A threonine at the very start of a helix is the most distinctive residue of this site, offering a partner both its hydroxyl and its backbone. It belongs to the target, a cysteine metabolism repressor from Bacillota, shown here as a sequence that may be only one domain.

Target sequence: MRISTKGRYALMVLIDLAEQGQEKPVSLRSVAERQGISEKYLEGIVARLVAADLVDSIRGKYGGYRLSKAPEEYTIIEILLATEESMAIISTLDEGVSTDAVINERTVGFWAGLQNYIHDYLGSVTLQDVIDGTYAKLDTKYDNWDGSI

Starting design, a 73-residue minibinder: SPLSPFMFRNNLPALIGLLEEGDEEGAQDLLADAPDEDLEKFINSPELTDELREMLKEVVKKVKEKRAAEAAQ

In silico complex, binder last:
Amino acid sequence: MRISTKGRYALMVLIDLAEQGQEKPVSLRSVAERQGISEKYLEGIVARLVAADLVDSIRGKYGGYRLSKAPEEYTIIEILLATEESMAIISTLDEGVSTDAVINERTVGFWAGLQNYIHDYLGSVTLQDVIDGTYAKLDTKYDNWDGSI
Amino acid sequence: SPLSPFMFRNNLPALIGLLEEGDEEGAQDLLADAPDEDLEKFINSPELTDELREMLKEVVKKVKEKRAAEAAQ
């Protein structure tokens, strides 16, 4: 699993929209200027975010883009699933791989465990957490481990 | 026109990533509105490997072909 350039800049766009406020639409040109990235490139990213219902497109003279919900309501995993071709850590865990290929790979259970840990982390971090820098603070609801490792 | 600071701040890191990923369409979109002067500065960037520079030359060729086709309409 490698986070693509598209995924990284999609996250950056969402952060920029959040920082401009959620009530007024934001022009894509202004995002491009603030972030120092090609507007044409951002058009493709934003189109994908709109198609995934992560961003609202507002038509008209005072139109633009805005977040579809509050920044604390986005998980990082849902953002990356909208932009990444695959979130599998190894190709055997990709969507559409045969059950026989999966069960015949001796170490697949080990890799699936690592993938689940990564996906749980990304599901526990919100867009607001990234903005605030609080993403290093994982709060696990299932931690009844008594320290026996 | 003079080189825009925006074309070098995040566009070079983005371009390198897109080329490494084989995302030619993304790279073409990134460069779609870059002046020829900026395209040459990207090609000559010391941060590019020889392999990435050759990939970039092909992308730039396609960008220029698309511009020429649009100008002829």

All structures and outcomes below come from computation rather than measurement, and real binding may differ.

The binder's first helix runs from the target's Gln35–Ser38 stretch, past Tyr9, to that threonine, Thr5, and nearby Arg2. Its second helix meets the target's Ser38, Lys40 and Tyr41. Each variant makes swaps in the template, the best binder so far, and is compared with it.

## Variant 1: positions 10 and 30

For binding to the target, tyrosine in place of Asn10 with methionine in place of Leu30 is predicted to be harmful. Asn10 hydrogen-bonds to the backbone of the target's Gln35 and rests against Gly36, whereas tyrosine only grazes Tyr9. Methionine keeps contact with the target's Ile37 and Tyr41 but loses Leu30's backbone hydrogen bond to Ser38. The binder shifts, and its Asn11 loses hold of the same loop. Either swap could be responsible.

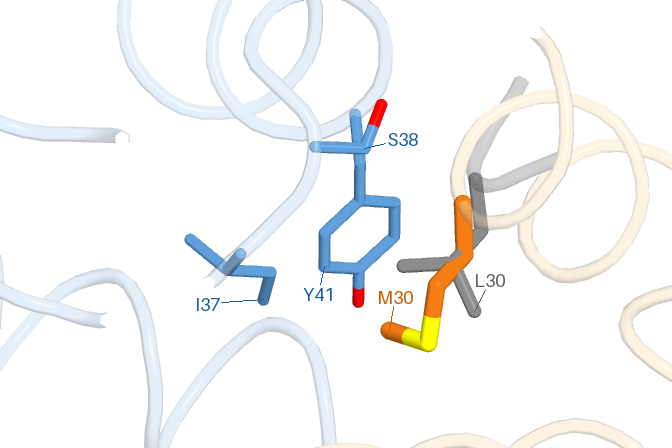
Methionine (orange) in place of Leu30 (gray), with the target's Ile37, Ser38 and Tyr41 in blue. Only one of the repeated predictions is pictured each time, with dashes for its possible hydrogen bonds; the discussion ignores those that don't recur across predictions.

## Variant 2: positions 14 and 29

Were the binder to take on tyrosine in place of Ala14 and leucine in place of Asp29, the expected result would be a large loss of binding. No reliable arrangement of the complex emerges. Ala14 sits against the target's Tyr9, and Asp29 lies by Ser38 and Lys40. An aromatic ring may not fit where a methyl group did, though the leucine could also be at fault.

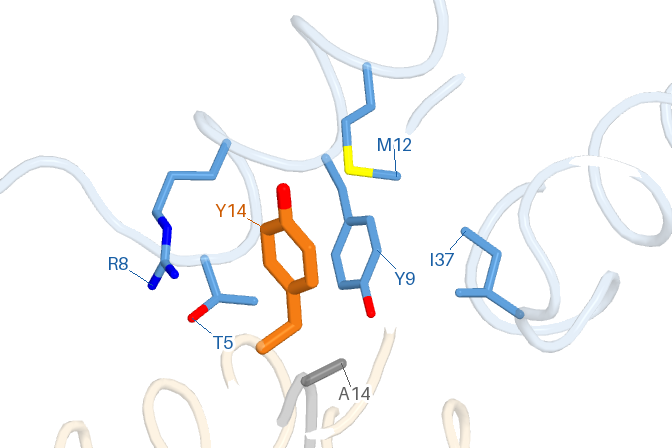
Tyrosine in place of Ala14, near the target's Thr5, Arg8, Tyr9, Met12 and Ile37.

## Variant 3: position 32

Tryptophan in place of Ala32 has a neutral predicted effect on binding. Both side chains lean on the target's Lys40 from the second helix, and the binder's Asn10 picks up contact with the target's Tyr9. Position 32 apparently has room for bulk but gains little from it.

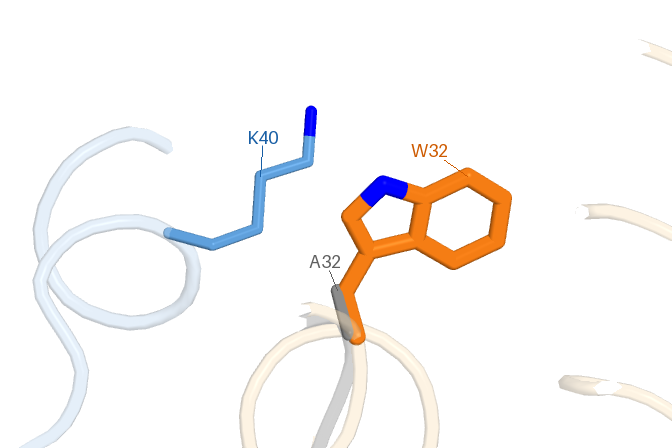
Tryptophan in place of Ala32, beside the target's Lys40.

## Variant 4: position 11

Alanine in place of Asn11 gives a worse binder in the model. Asn11, on the first helix, touches the target's Ile37 and hydrogen-bonds to the backbone of Ser38. Alanine has no polar side chain and only brushes the loop, and the binder's Leu30 also loses its packing against Ser38. The amide seems to help hold this loop in position.

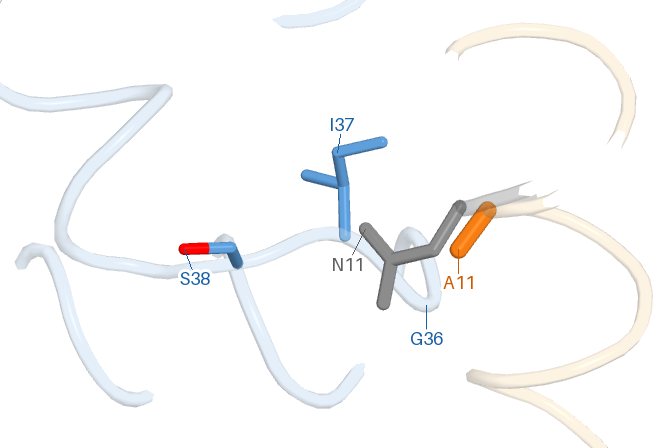
Alanine in place of Asn11, with the target's Gly36, Ile37 and Ser38.

## Variant 5: positions 17 and 18

With leucine in place of Gly17 and valine in place of Leu18, the binder is expected to bind about equally well. Valine preserves the contacts with the target's Thr5 and Tyr41, while the new leucine just skims Thr5 and Arg8. The binder's Asp23 gains a salt bridge to the target's Lys6, but hydrogen bonds to the target's Gln35 and Ser38 disappear. These changes may cancel, and the starting design remains the template.

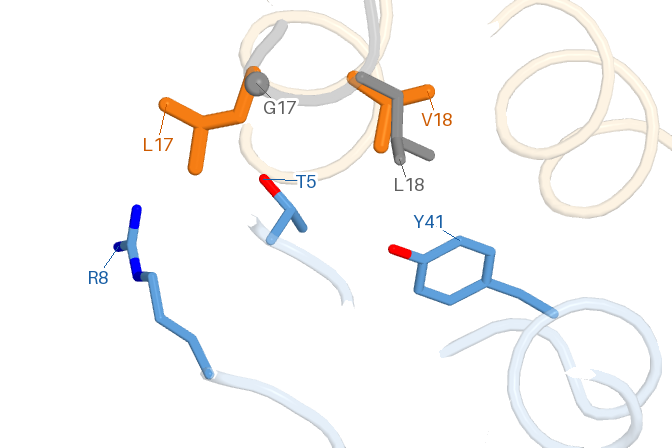
Leucine in place of Gly17 and valine in place of Leu18, with the target's Thr5, Arg8 and Tyr41.

## Variant 6: positions 23 and 32

For binding, glutamine in place of Asp23 with proline in place of Ala32 is computed to be very harmful. The binder cannot be placed with confidence. Asp23, in a loop, makes only marginal contact with the target's Lys6. Proline lacks the backbone NH that a helix uses and may distort the second helix beside the target's Lys40, but the swaps are not separated.

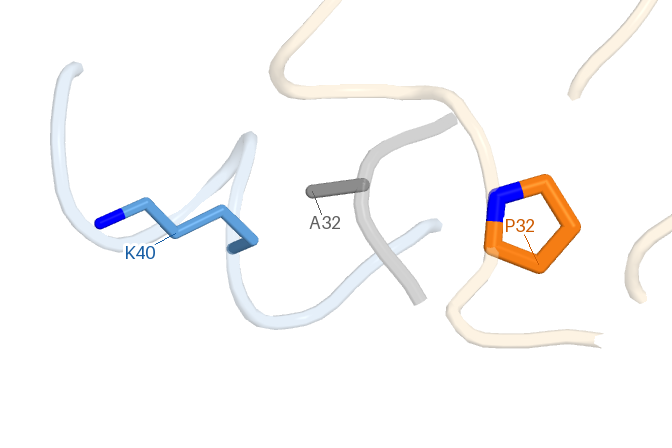
Proline in place of Ala32, laid onto the template's pose beside the target's Lys40.

## Variant 7: position 21

Were the binder to carry tryptophan in place of Glu21, a large loss of binding would be predicted. Glu21 lies against the target's Ser4 and hydrogen-bonds to the side chain and backbone of Thr5. A carboxylate suits the exposed NH groups at the start of a helix. Tryptophan is bulky and cannot accept such bonds, which probably explains why no dependable complex forms.

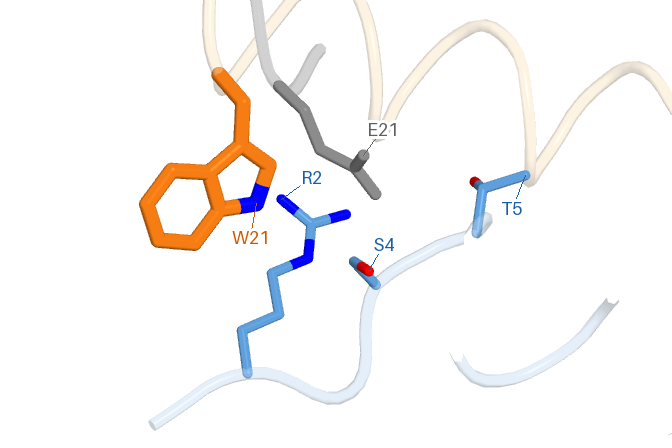
Tryptophan in place of Glu21, with the target's Arg2, Ser4 and Thr5.

## Variant 8: positions 14 and 21

Isoleucine in place of Ala14 with aspartate in place of Glu21 has a favorable predicted effect. Isoleucine reaches beyond the target's Tyr9 to Ile37 and Tyr41, while the binder's Leu30 loses touch with Ile37. Aspartate keeps the hydrogen bonds to the target's Thr5 and adds a salt bridge to Arg2, and the backbone of the binder's Gly17 now bonds to Thr5 too. This variant alone cannot apportion the credit. Both swaps enter the template.

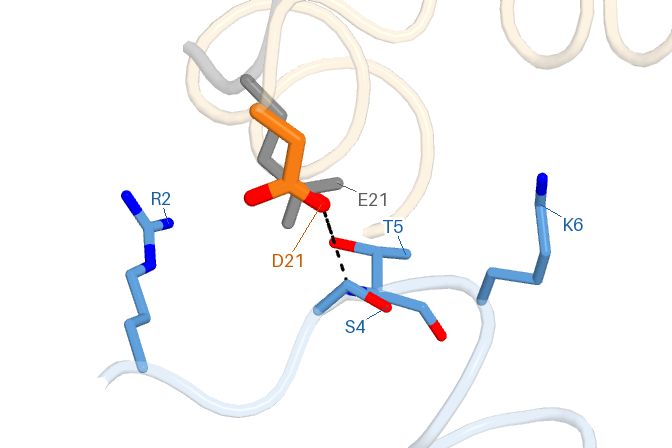
Aspartate in place of Glu21, with the target's Arg2, Ser4, Thr5 and Lys6.

## Variant 9: position 29

Alanine in place of Asp29 brings essentially no change in modelled binding. Alanine still touches the target's Lys40, although the backbone hydrogen bond to Ser38 is absent. The negative charge seems dispensable, even next to a lysine. The template keeps Asp29.

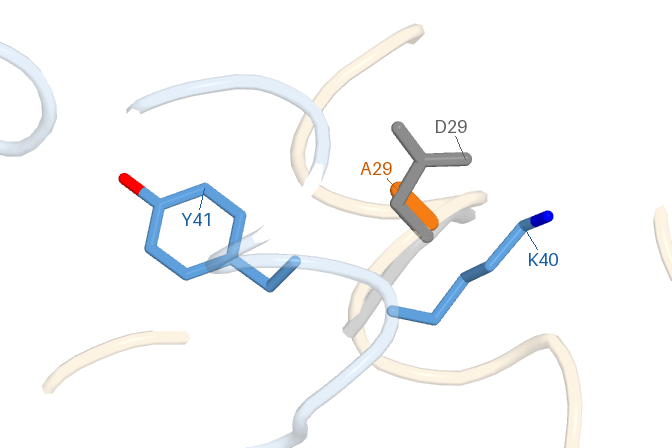
Alanine in place of Asp29, with the target's Lys40 and Tyr41.

## Variant 10: positions 21 and 33

With leucine in place of Asp21 and isoleucine in place of Asp33, the binder is predicted to bind far worse. No convincing binding mode remains. Leucine is close to aspartate in shape but cannot make its bonds to the target's Thr5 or Arg2. Asp33, in a loop, scarcely reaches the target's Lys40, so position 21 is the likelier cause.

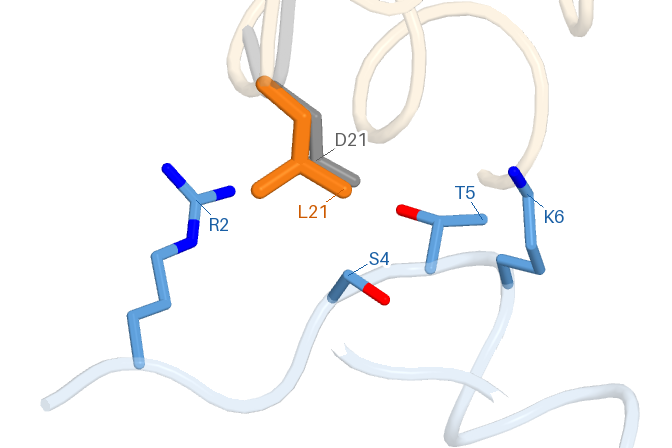
Leucine in place of Asp21, laid onto the template's pose near the target's Arg2, Ser4, Thr5 and Lys6.

## Variant 11: positions 21 and 33

For binding, methionine in place of Asp21 with threonine in place of Asp33 is expected to be severely harmful. The binder's position is again uncertain. Methionine is flexible, yet offers no carboxylate to the target's Thr5. This fits a need for polar bonding at position 21, although Asp33 is removed here too.

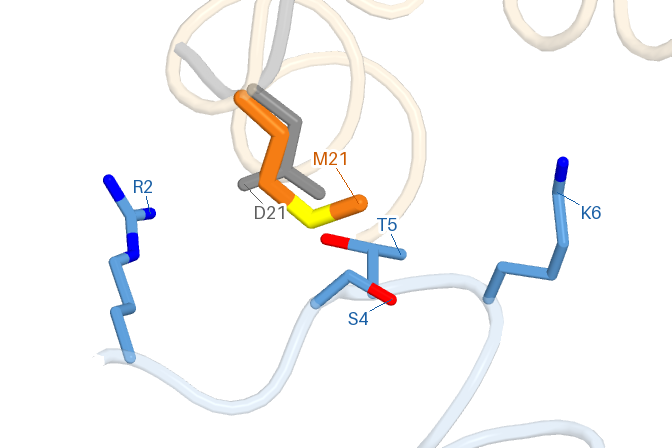
Methionine in place of Asp21, laid onto the template's pose near the target's Arg2, Ser4, Thr5 and Lys6.

## Variant 12: positions 7 and 29

Were the binder to take on glutamine in place of Met7 and alanine in place of Asp29, the predicted result would be improved binding. Met7, on the first helix, lies against the target's Gly36 and Ile37, whereas glutamine only grazes Gly36. Alanine retains contact with the target's Lys40. Since that swap alone is neutral in variant 9, the gain probably comes from glutamine or the combination, though the contacts do not explain it. Both swaps are carried forward.

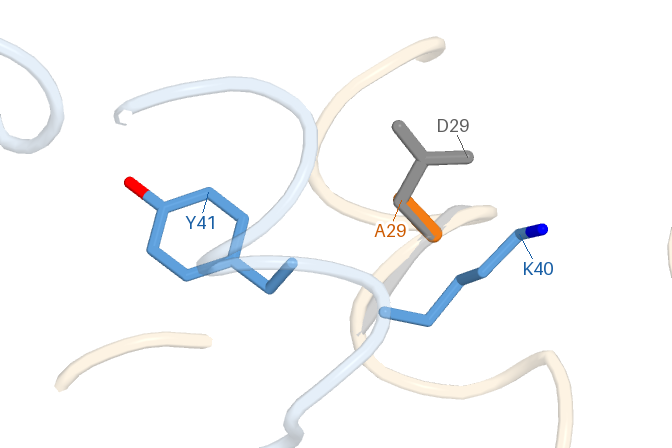
Alanine in place of Asp29, beside the target's Lys40 and Tyr41.

## Variant 13: position 6

Lysine in place of Phe6 has an unfavorable computed effect on binding. The phenylalanine ring covers the target's Gln35 and Gly36, while lysine makes only glancing contact with Arg34, a like charge. The binder also loses Asn10's contact with the target's Gly36 and Gly17's bond to Thr5. A flat, nonpolar face seems better suited to this end of the site.

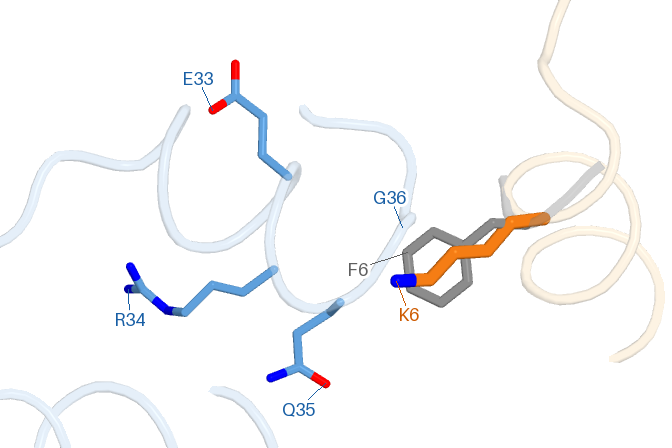
Lysine in place of Phe6, with the target's Glu33, Arg34, Gln35 and Gly36.

## Variant 14: position 14

Alanine in place of Ile14 yields a better predicted binder. Restoring alanine gives up the target's Ile37 and Tyr41, leaving only Tyr9, and the binder's Asn10 loses its bond to the target's Gln35. In exchange, the binder's Glu20 forms a salt bridge with Arg2 and its Ala29 reaches Tyr41. The smaller side chain may let both helices settle more comfortably, which also points to aspartate as the useful swap in variant 8. This variant becomes the template.

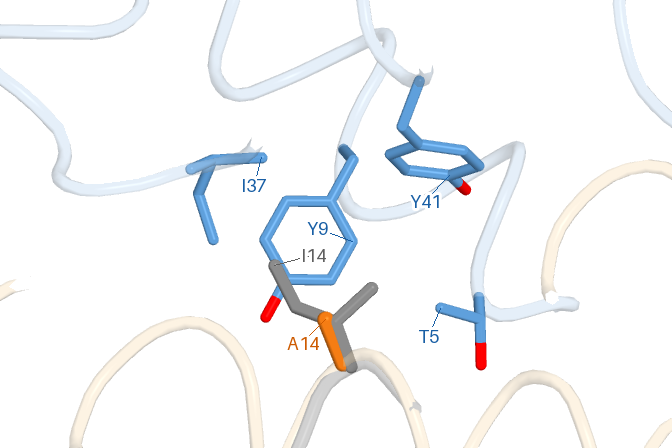
Alanine in place of Ile14, with the target's Thr5, Tyr9, Ile37 and Tyr41.

## Variant 15: position 21

With glutamate in place of Asp21, the binder is expected to bind far worse. Glutamate still touches the target's Ser4 and hydrogen-bonds to Thr5, but the backbone bond from the binder's Gly17 to Thr5 is lost. The extra methylene may hold the first helix slightly too far away, although the contacts change little for so large a drop. Length evidently matters as well as charge.

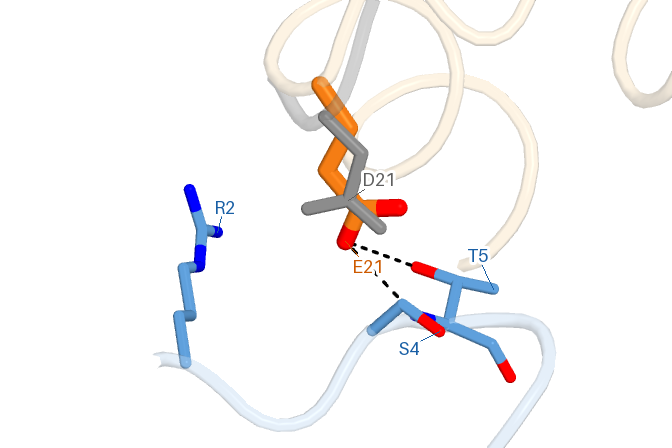
Glutamate in place of Asp21, with the target's Arg2, Ser4 and Thr5.

## Variant 16: position 32

For binding, glutamine in place of Ala32 is predicted to be inconsequential. Contact with the target's Lys40 thins, and the binder's Ala29 slips off Tyr41. As with tryptophan, this position appears tolerant. The template keeps alanine.

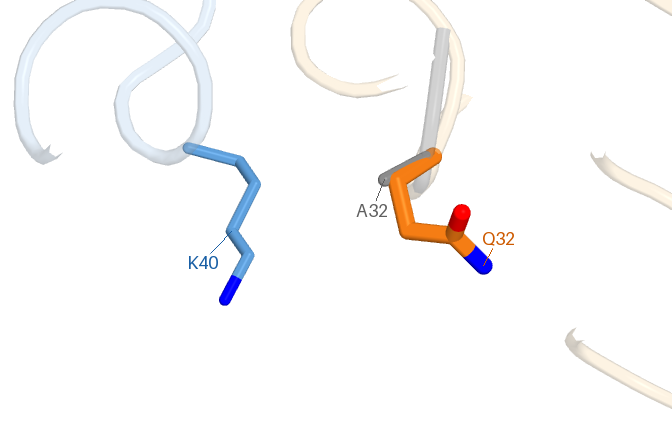
Glutamine in place of Ala32, beside the target's Lys40.

## Variant 17: positions 18 and 30

Were the binder to carry phenylalanine in place of Leu18 and histidine in place of Leu30, the modelled result would be a large loss of binding. No trustworthy complex appears. The leucines meet the target's Tyr41 from different helices, with Leu18 also touching Thr5 and Leu30 touching Ser38. Rigid rings may fit this shared surface poorly, but neither swap is tested alone.

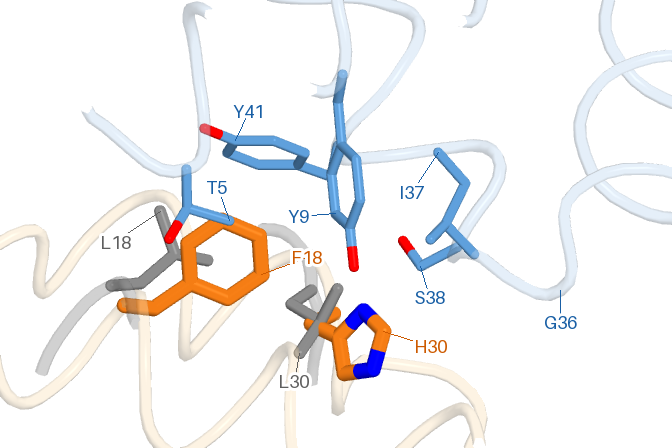
Phenylalanine in place of Leu18 and histidine in place of Leu30, with the target's Thr5, Tyr9, Gly36, Ile37, Ser38 and Tyr41.

## Variant 18: positions 23 and 29

Threonine in place of Asp23 with valine in place of Ala29 has a strongly unfavorable predicted effect. The binder finds no well-defined placement. Ala29 sits against the target's Lys40 and Tyr41, with its backbone bonded to Ser38, and branched valine may crowd that spot or weaken the helix. Losing Asp23 could also matter despite its faint contact with the target's Lys6, since variant 6 removes it too.

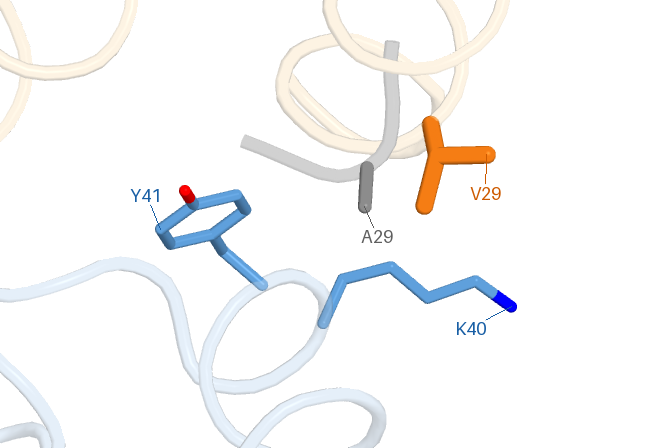
Valine in place of Ala29, with the target's Lys40 and Tyr41.

## Variant 19: positions 17 and 18

Alanine in place of Gly17 with glutamine in place of Leu18 gives a far worse binder in the model. The way it docks is unresolved. Gly17 bonds to the target's Thr5 through its backbone, and Leu18 supplies nonpolar contact with Thr5 and Tyr41. Because variant 5 tolerates leucine at position 17, polar glutamine is the likelier culprit, though that earlier template lacks the Gly17 bond.

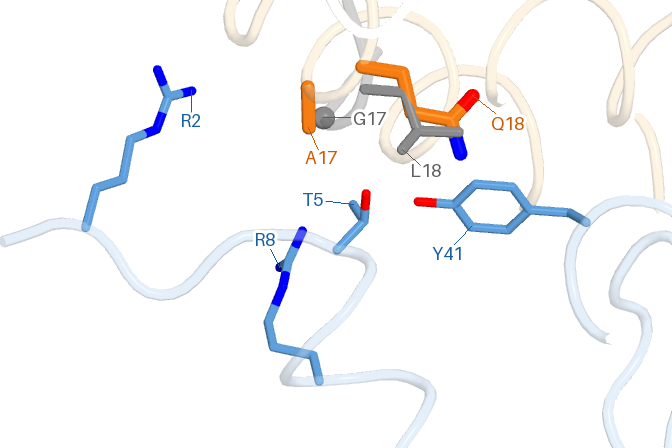
Alanine in place of Gly17 and glutamine in place of Leu18, with the target's Arg2, Thr5, Arg8 and Tyr41.

## What the predictions favor

The best design overall is variant 14, with glutamine in place of Met7, aspartate in place of Glu21 and alanine in place of Asp29. It is predicted to bind far better than the starting design, and its interface is modelled with confidence.

Final sequence: SPLSPFQFRNNLPALIGLLEDGDEEGAQALLADAPDEDLEKFINSPELTDELREMLKEVVKKVKEKRAAEAAQ

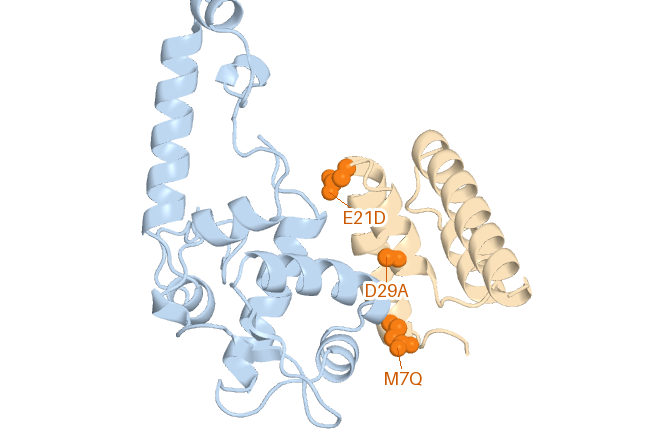
The final complex, with the target in pale blue, the binder in pale orange and side chains that differ from the start as orange spheres.

Above all, the predictions favor a short carboxylate facing the target's Thr5. The binder's Asp21 supplies it, supported by Gly17's backbone bond to Thr5 and Glu20's salt bridge to Arg2. At the target's Gly36–Ser38 loop, they favor the hydrogen-bonding amide of the binder's Asn11, with the ring of Phe6 alongside. The target's Tyr9 is best met by small Ala14, and its Tyr41 by the aliphatic Leu18 and Leu30 together with Ala29. Binder position 32 accepts alanine, glutamine or tryptophan.

The clearest things to avoid in the binder are a longer or bulky side chain at position 21, lysine at 6, alanine at 11 and extra bulk at 14. Paired swaps suggest, less firmly, avoiding nonpolar residues at 21, rings at 18 and 30, glutamine at 18, branched nonpolar residues at 29 and proline at 32.